An isoleucine, I, sits on a strand of this target, a chemotaxis signal transduction protein from Oscillospiraceae, where several side chains of the starting minibinder gather around it. Every structure here is computed, and every effect on binding is a model's judgment of the interface, not a measurement.

Target sequence: MEGIQIVVFTLNDEMCGVETTQVKEIVKYESITKMPDMPKFIDGVISLRGTVVPVVNLNKRFGLGETEITKKTKIIINDIEGKLIGFIVNDVSEIIKIPAEDIENTPDLIKGTHNAYLKNVGKKGDQLISILDLSAILTDTEIKSLDVKN

Starting binder: PRFEELFGISEAEFQAIAEEVRRRDQHISAADFQRIEEVLDDEEGISLTIPEYHVIAAVIRMRQEEEEEEQNQ

Backbone model:
Amino acid sequence: MEGIQIVVFTLNDEMCGVETTQVKEIVKYESITKMPDMPKFIDGVISLRGTVVPVVNLNKRFGLGETEITKKTKIIINDIEGKLIGFIVNDVSEIIKIPAEDIENTPDLIKGTHNAYLKNVGKKGDQLISILDLSAILTDTEIKSLDVKN
Amino acid sequence: PRFEELFGISEAEFQAIAEEVRRRDQHISAADFQRIEEVLDDEEGISLTIPEYHVIAAVIRMRQEEEEEEQNQ
């Protein structure tokens, strides 16, 4: 069994990953535009080649504390059912392949409660990497609330 | 294309490197990532796809190896 290729990123000192199949592109953070009528889960929008893309701060979404914006801050662009959504992360550090024997499925106890977005746990040496499902971070209702864009 | 100005490679060269990278191990280390970010630090609004990261990492590594060989002459 072959492993998975992931983009390794950090959220407030936590090592996370996402399968490259879920990453459309990675954007260097420079600024976001806040709009007064955006849903609270949206931190703002960016312009990506003329397309307005809503962005979600994952540290805020997961309750991991304040987000420090630095030169390393990145936005991971995901295409969810034809909608582009950006996820703000603290840093993107690697693109690696994790062998299948180093991948653990999320325990059923955790998966069935409130962490549906945690897909797997990968091992890289002594480090554990939380592999997220970006398509599961937002609810269907939240995703549908983003349909009204001009 | 946009990479010709930044890296001096044609679209045909880009595609050839992309095919080679697809056949090989596609690991991009933290050091590779740092070098890519250093090259792109002055570019505003730039974004890269995963294949673009791999091609750029390969180009940077090839040029670094050529530079080291010349210095060992």

That isoleucine is target I95, and binder I28, F33, I50 and Y53 all rest against it. Nearby, a short binder strand runs alongside target E25 to K28. Each variant edits the best binder so far, the incumbent, and is compared with it.

## Positions 47 and 53

What follows from S to E at position 47 together with Y to A at position 53? Predicted binding is far weaker, and the starting design stays. Binder S47, on the strand, hydrogen-bonds to target E25 and R49, while Y53, on a helix, covers target I26 and I95. The variant cannot be placed reliably. Glutamate might repel E25, and alanine might leave the isoleucines uncovered.

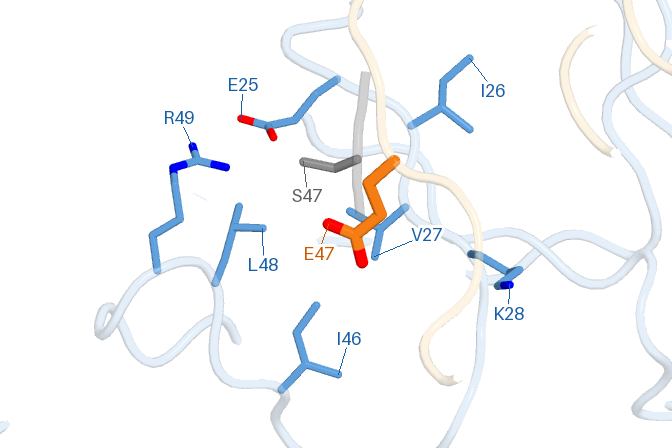
S to E at position 47, laid onto the earlier pose near target E25, V27 and R49, with the old side chain gray, the new one orange and target residues blue. Only one of the repeated predictions is pictured each time, with dashes for its possible hydrogen bonds; the text counts only contacts that most of the models share.

## Positions 27 and 33

How does the binder fare with H to R at position 27 and F to T at position 33? The pair is strongly disfavored by the calculation and is dropped. In the incumbent, loop residue H27 leans on target I96, and helical F33 spans target V92 to I95. No dependable pose emerges. Threonine may be too short and polar for that stretch, though the arginine could also be responsible.

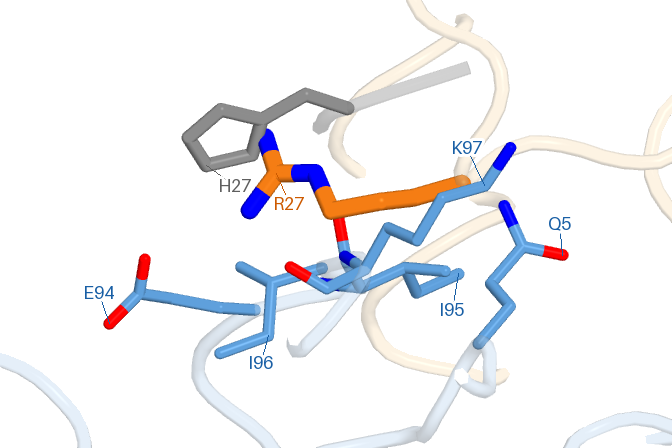
H to R at position 27, laid onto the earlier pose near target I95, I96 and K97.

## Position 33

What about F to M at position 33 alone? Predicted affinity rises, and this variant becomes the incumbent. Methionine touches target V92 and S93, where the ring also reached E94 and I95, and binder D25 gains a salt bridge to target K97. A flexible nonpolar chain may settle more easily against this strand than a rigid ring.

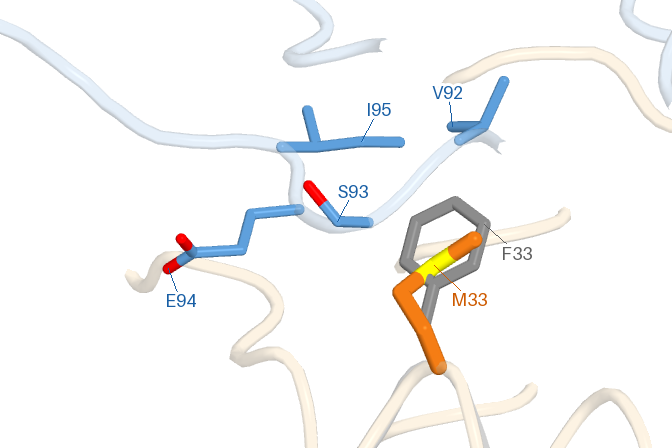
F to M at position 33, beside target V92, S93, E94 and I95.

## Positions 28 and 44

What do I to V at position 28 and E to P at position 44 do together? They bring a predicted gain, and both are carried forward. In these binder loops, V28 preserves the backbone hydrogen bond and packing with target I95, while P44 lies against target E30 as the glutamate did. Removing an acid beside an acid could help, but the edits cannot be credited separately. Binder H27 and L40 also gain hydrogen bonds to target K97 and K28, H54 meets target I95, and M33 now extends to it.

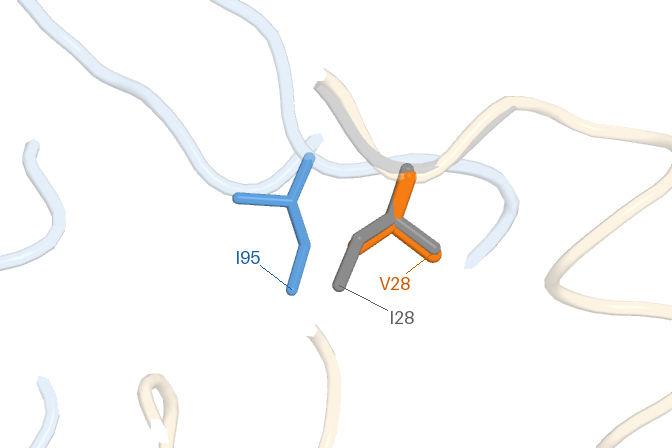
I to V at position 28, beside target I95.

## Position 53

Where does Y to M at position 53 lead? Predicted binding is weaker, so tyrosine stays. Methionine still reaches target I26 and I95, but binder M33 slips away from target E94 and I95. The broad ring may fill this nonpolar patch better and steady the packing around it.

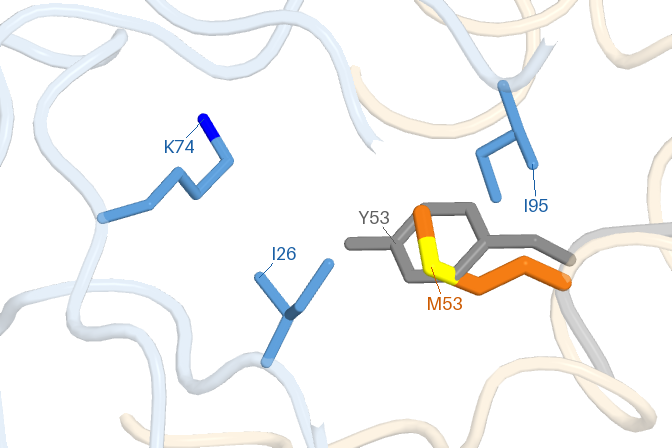
Y to M at position 53, with target I26, K74 and I95.

## Positions 25 and 33

Suppose we make D to Q at position 25 and M to Q at position 33? Predicted affinity falls sharply, and neither edit is kept. The model finds no convincing arrangement. Binder D25 gives up the charge that paired with target K97, and M33 trades its nonpolar tip for an amide where it lay along target V92 to I95. Either change could matter.

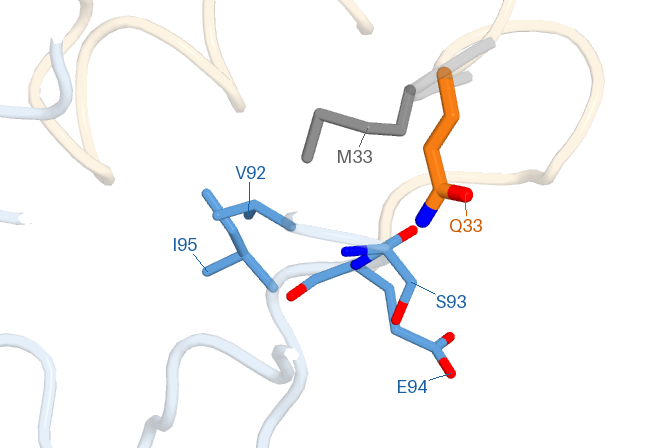
M to Q at position 33, laid onto the earlier pose beside target V92 to I95.

## Positions 30 and 37

What comes of A to E at position 30 with E to D at position 37, on the same helix? Predicted affinity is about level, and the incumbent remains. Binder A30 only grazes target S93 and E94; glutamate presses on both but brings its charge near E94. D37 retains the salt bridge to target K74 while approaching acidic target D91. Added packing and repulsion may cancel.

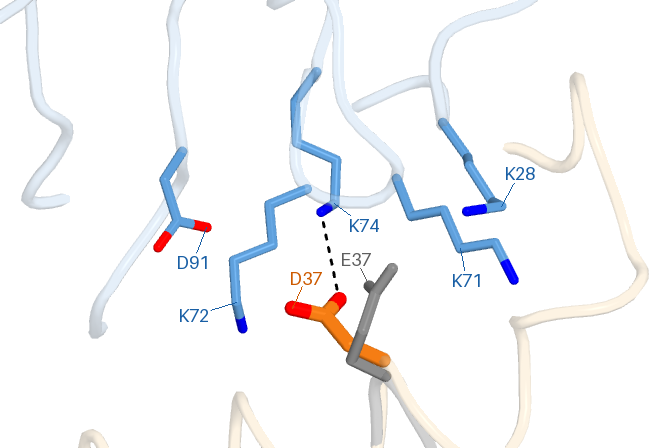
E to D at position 37, with target K71, K74 and D91.

## Position 40

And L to F at position 40? Predicted binding is essentially unchanged, so leucine is retained. This helical binder residue meets target K28 through a backbone hydrogen bond, which dwindles to a glancing contact, and binder M33 loses touch with target E94 and I95. The side chain at 40 seems to contribute little directly.

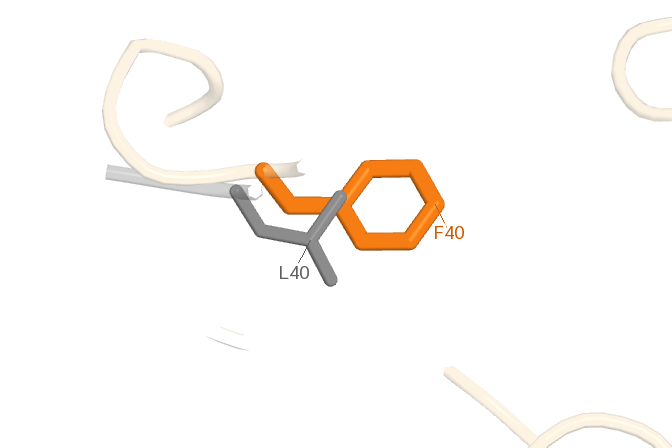
L to F at position 40, with no target residue close enough to be drawn.

## Position 25

How does the calculation treat D to E at position 25? It shows no real preference, and aspartate stays. Both acids form the salt bridge to target K97, so this binder loop apparently accommodates the extra length.

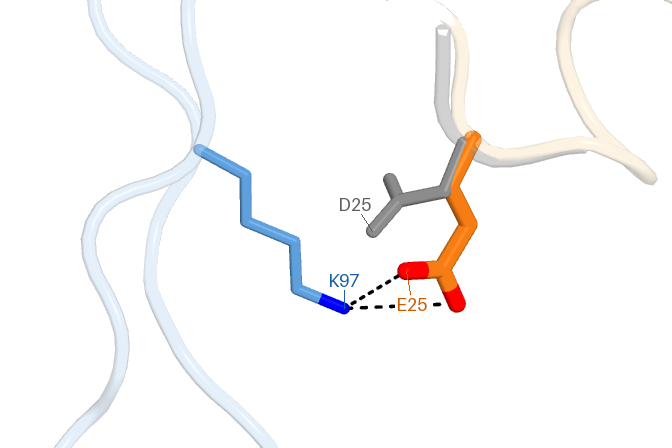
D to E at position 25, beside target K97.

## Positions 33 and 44

What happens with M to E at position 33 and P to V at position 44? The result is a large predicted loss, and both are set aside. Binder E33 keeps target V92 and S93, loses E94 and I95, and sits near the like charge of target D91. V44 only brushes target K28 to E30, where proline rested on E30. Binder D25 and H27 also let go of the target. An acid on a partly nonpolar, partly acidic surface is a plausible cause, though valine may share the cost.

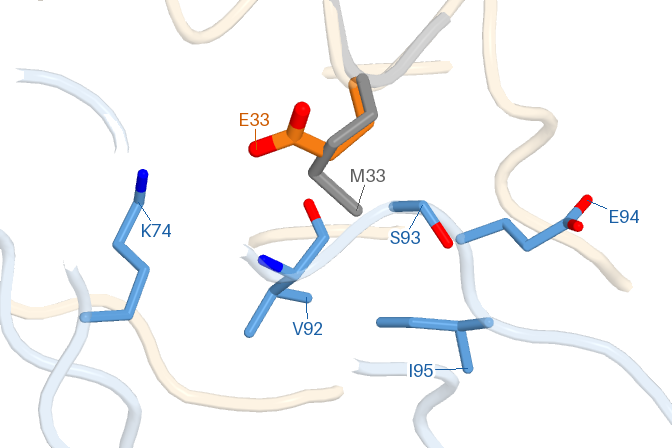
M to E at position 33, with target K74 and V92 to I95.

## Positions 25 and 47

What is the effect of D to S at position 25 plus S to N at position 47? Predicted affinity is lower, and the incumbent holds. Binder S25 no longer reaches target K97. N47 keeps against target V27 but lacks serine's hydrogen bond to target E25. Binder L40 and I46 lose backbone bonds to target K28, and D41 its salt bridge to target K71, suggesting that the strand pairing loosens.

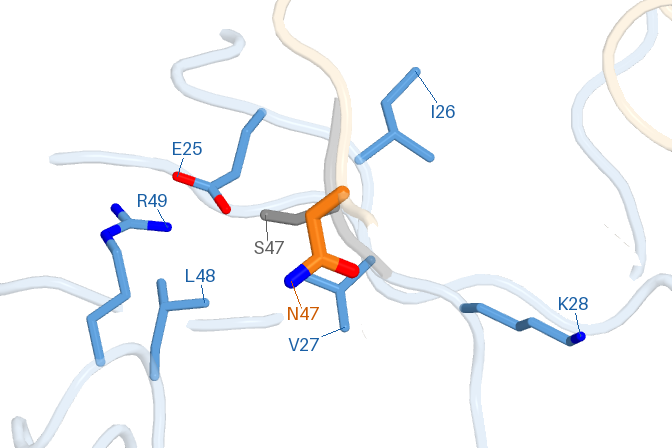
S to N at position 47, near target E25, V27 and K28.

## Positions 47 and 50

How about S to K at position 47 with I to V at position 50? The calculation disfavors the pair, which goes no further. Lysine might be expected to pair with target E25, yet it lies on target V27 and L48, and serine's hydrogen bond disappears, as does binder L40's bond to target K28. Helical V50 touches the same target residues as isoleucine, T20, V23 and I95. The contacts point toward position 47 without clearing the smaller valine.

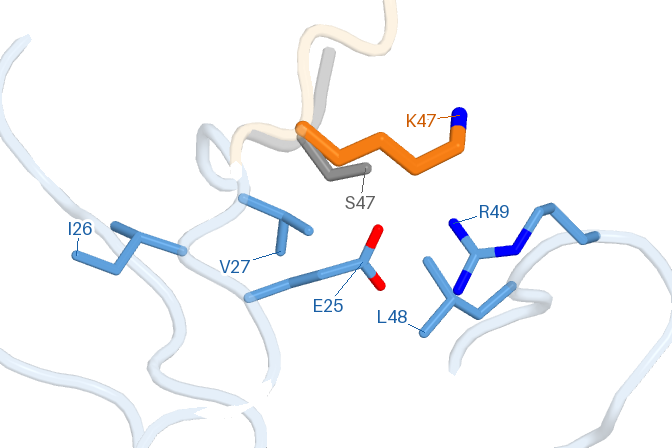
S to K at position 47, near target E25, V27 and L48.

## Positions 25 and 29

What do we get from D to E at position 25 with S to N at position 29? Predicted affinity hardly moves, and neither is adopted. The salt bridge to target K97 again survives. Binder N29, like serine, merely skims target S93 and E94, so this loop position probably has little to gain or lose from the swap.

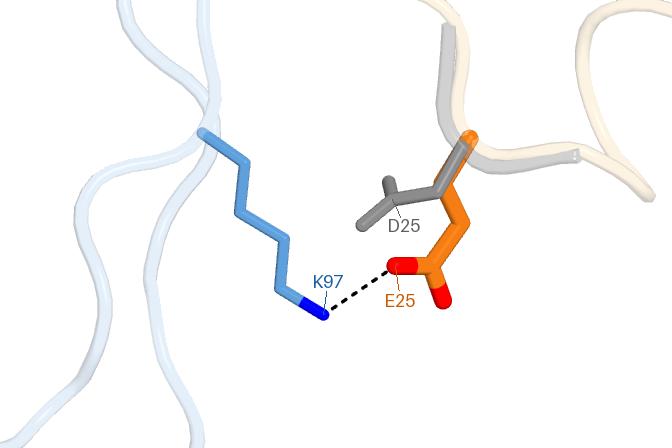
D to E at position 25, with target K97.

## Positions 27 and 50

Next, what of H to N at position 27 and I to Y at position 50? Predicted binding is much weaker, and the edits are discarded. Binder H27 had rested on target I96 and bonded to the backbone of target K97, while I50 fitted among target T20, V23 and I95. The variant's pose is too uncertain to read. Tyrosine may crowd that space, although losing histidine could contribute.

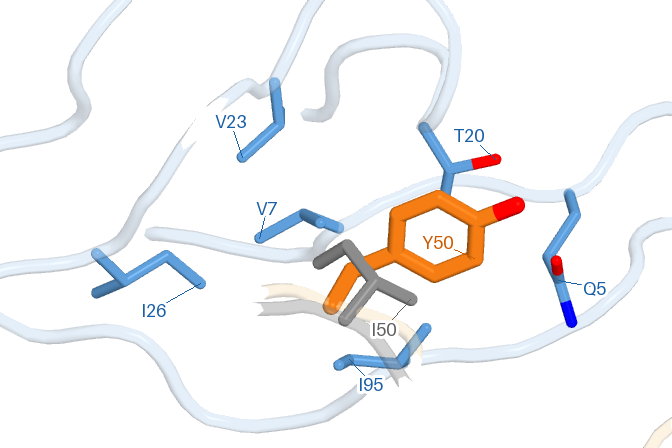
I to Y at position 50, with target T20, V23, I26 and I95.

## Positions 30 and 50

Where do A to L at position 30 and I to F at position 50 take us? Predicted affinity drops steeply, leaving the incumbent in place. Again there is no trustworthy pose. Binder position 30, next to target S93 and E94, accepted a larger residue earlier, so suspicion falls on the ring at 50. It may not fit beside target V23 and I95, but neither aromatic is tested alone.

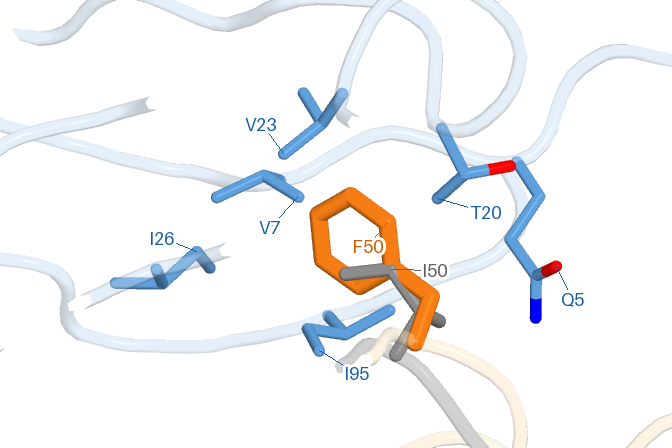
I to F at position 50, with target T20, V23, I26 and I95.

## Positions 4 and 37

What results from E to L at position 4 with E to D at position 37? Predicted binding is stronger, and the pair enters the incumbent. Position 4, in the binder's first helix, makes no lasting target contact either way. D37 keeps the salt bridge to target K74 and nears target D91. Binder Q26 regains a backbone hydrogen bond to target Q5 and D41 settles against target K71, while D25 and H27 release target K97 and I96. These contacts do not clearly explain the gain, and D37 brought none when paired with E30.

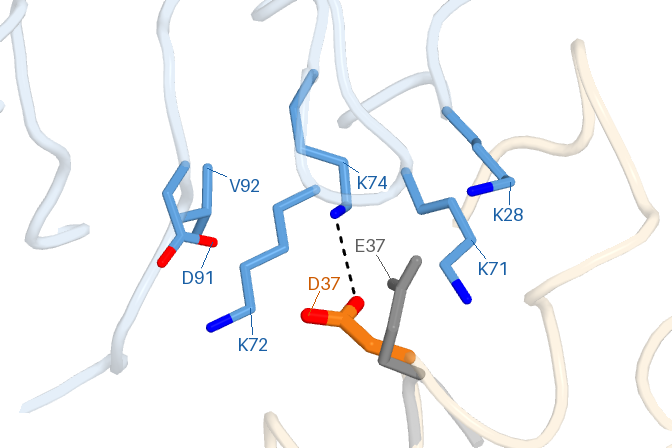
E to D at position 37, with target K71, K74, D91 and V92.

## Positions 40 and 45

What follows from L to F at position 40 with G to D at position 45? This is a predicted loss, and the incumbent stands. Binder G45, on the strand, bonds backbone to backbone with target K28; aspartate loses that bond and just grazes target E30. Binder F40 and D41 gain backbone bonds to K28, and D25 and H27 recover contacts, but Q26 loses target Q5. Since F40 alone was neutral on an earlier incumbent, the likelier cause is replacing flexible glycine with an acid near another acid.

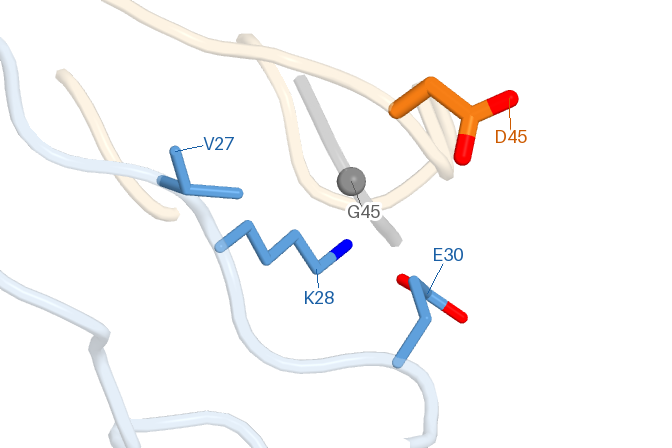
G to D at position 45, near target V27, K28 and E30.

## What this target asks of a binder

The best design carries L4, V28, M33, D37 and P44. Its predicted binding is far stronger than the starting design's, and its interface is modelled with confidence.

Final binder: PRFLELFGISEAEFQAIAEEVRRRDQHVSAADMQRIDEVLDDEPGISLTIPEYHVIAAVIRMRQEEEEEEQNQ

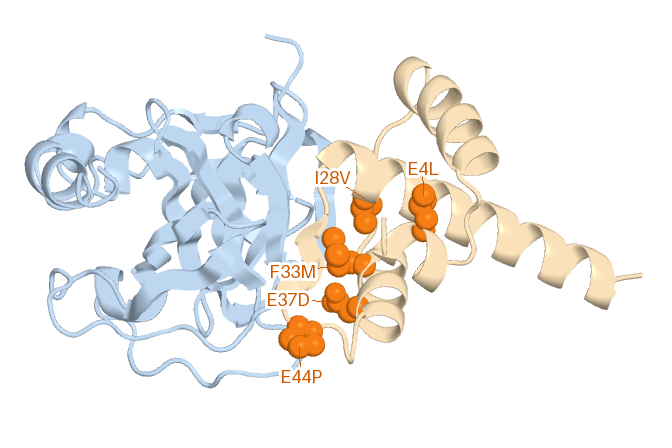
The final complex, with the target pale blue, the binder pale orange and side chains that differ from the start as orange spheres.

The predictions favor a binder anchored by backbone pairing: G45 and I46 with target K28, L48 with target I26, and V28 with target I95. Along the binder strand, they favor glycine at 45 and a small serine at 47 that bonds to target E25, with uncharged proline at 44 beside target E30.

Around target I95, V23 and I26, they favor well-fitted nonpolar surfaces: valine at binder position 28, methionine at 33, isoleucine at 50 and tyrosine at 53. Binder acids at 37 and 41 meet target K74 and K71, whereas the salt bridge from position 25 appears dispensable.

The variants they disfavor carry polar or acidic residues at 33, longer side chains at 47, aromatic rings at 50, smaller replacements for the ring at 53, or an acid at 45. Most of those warnings come from paired edits, so each is less certain than the outcome of its pair.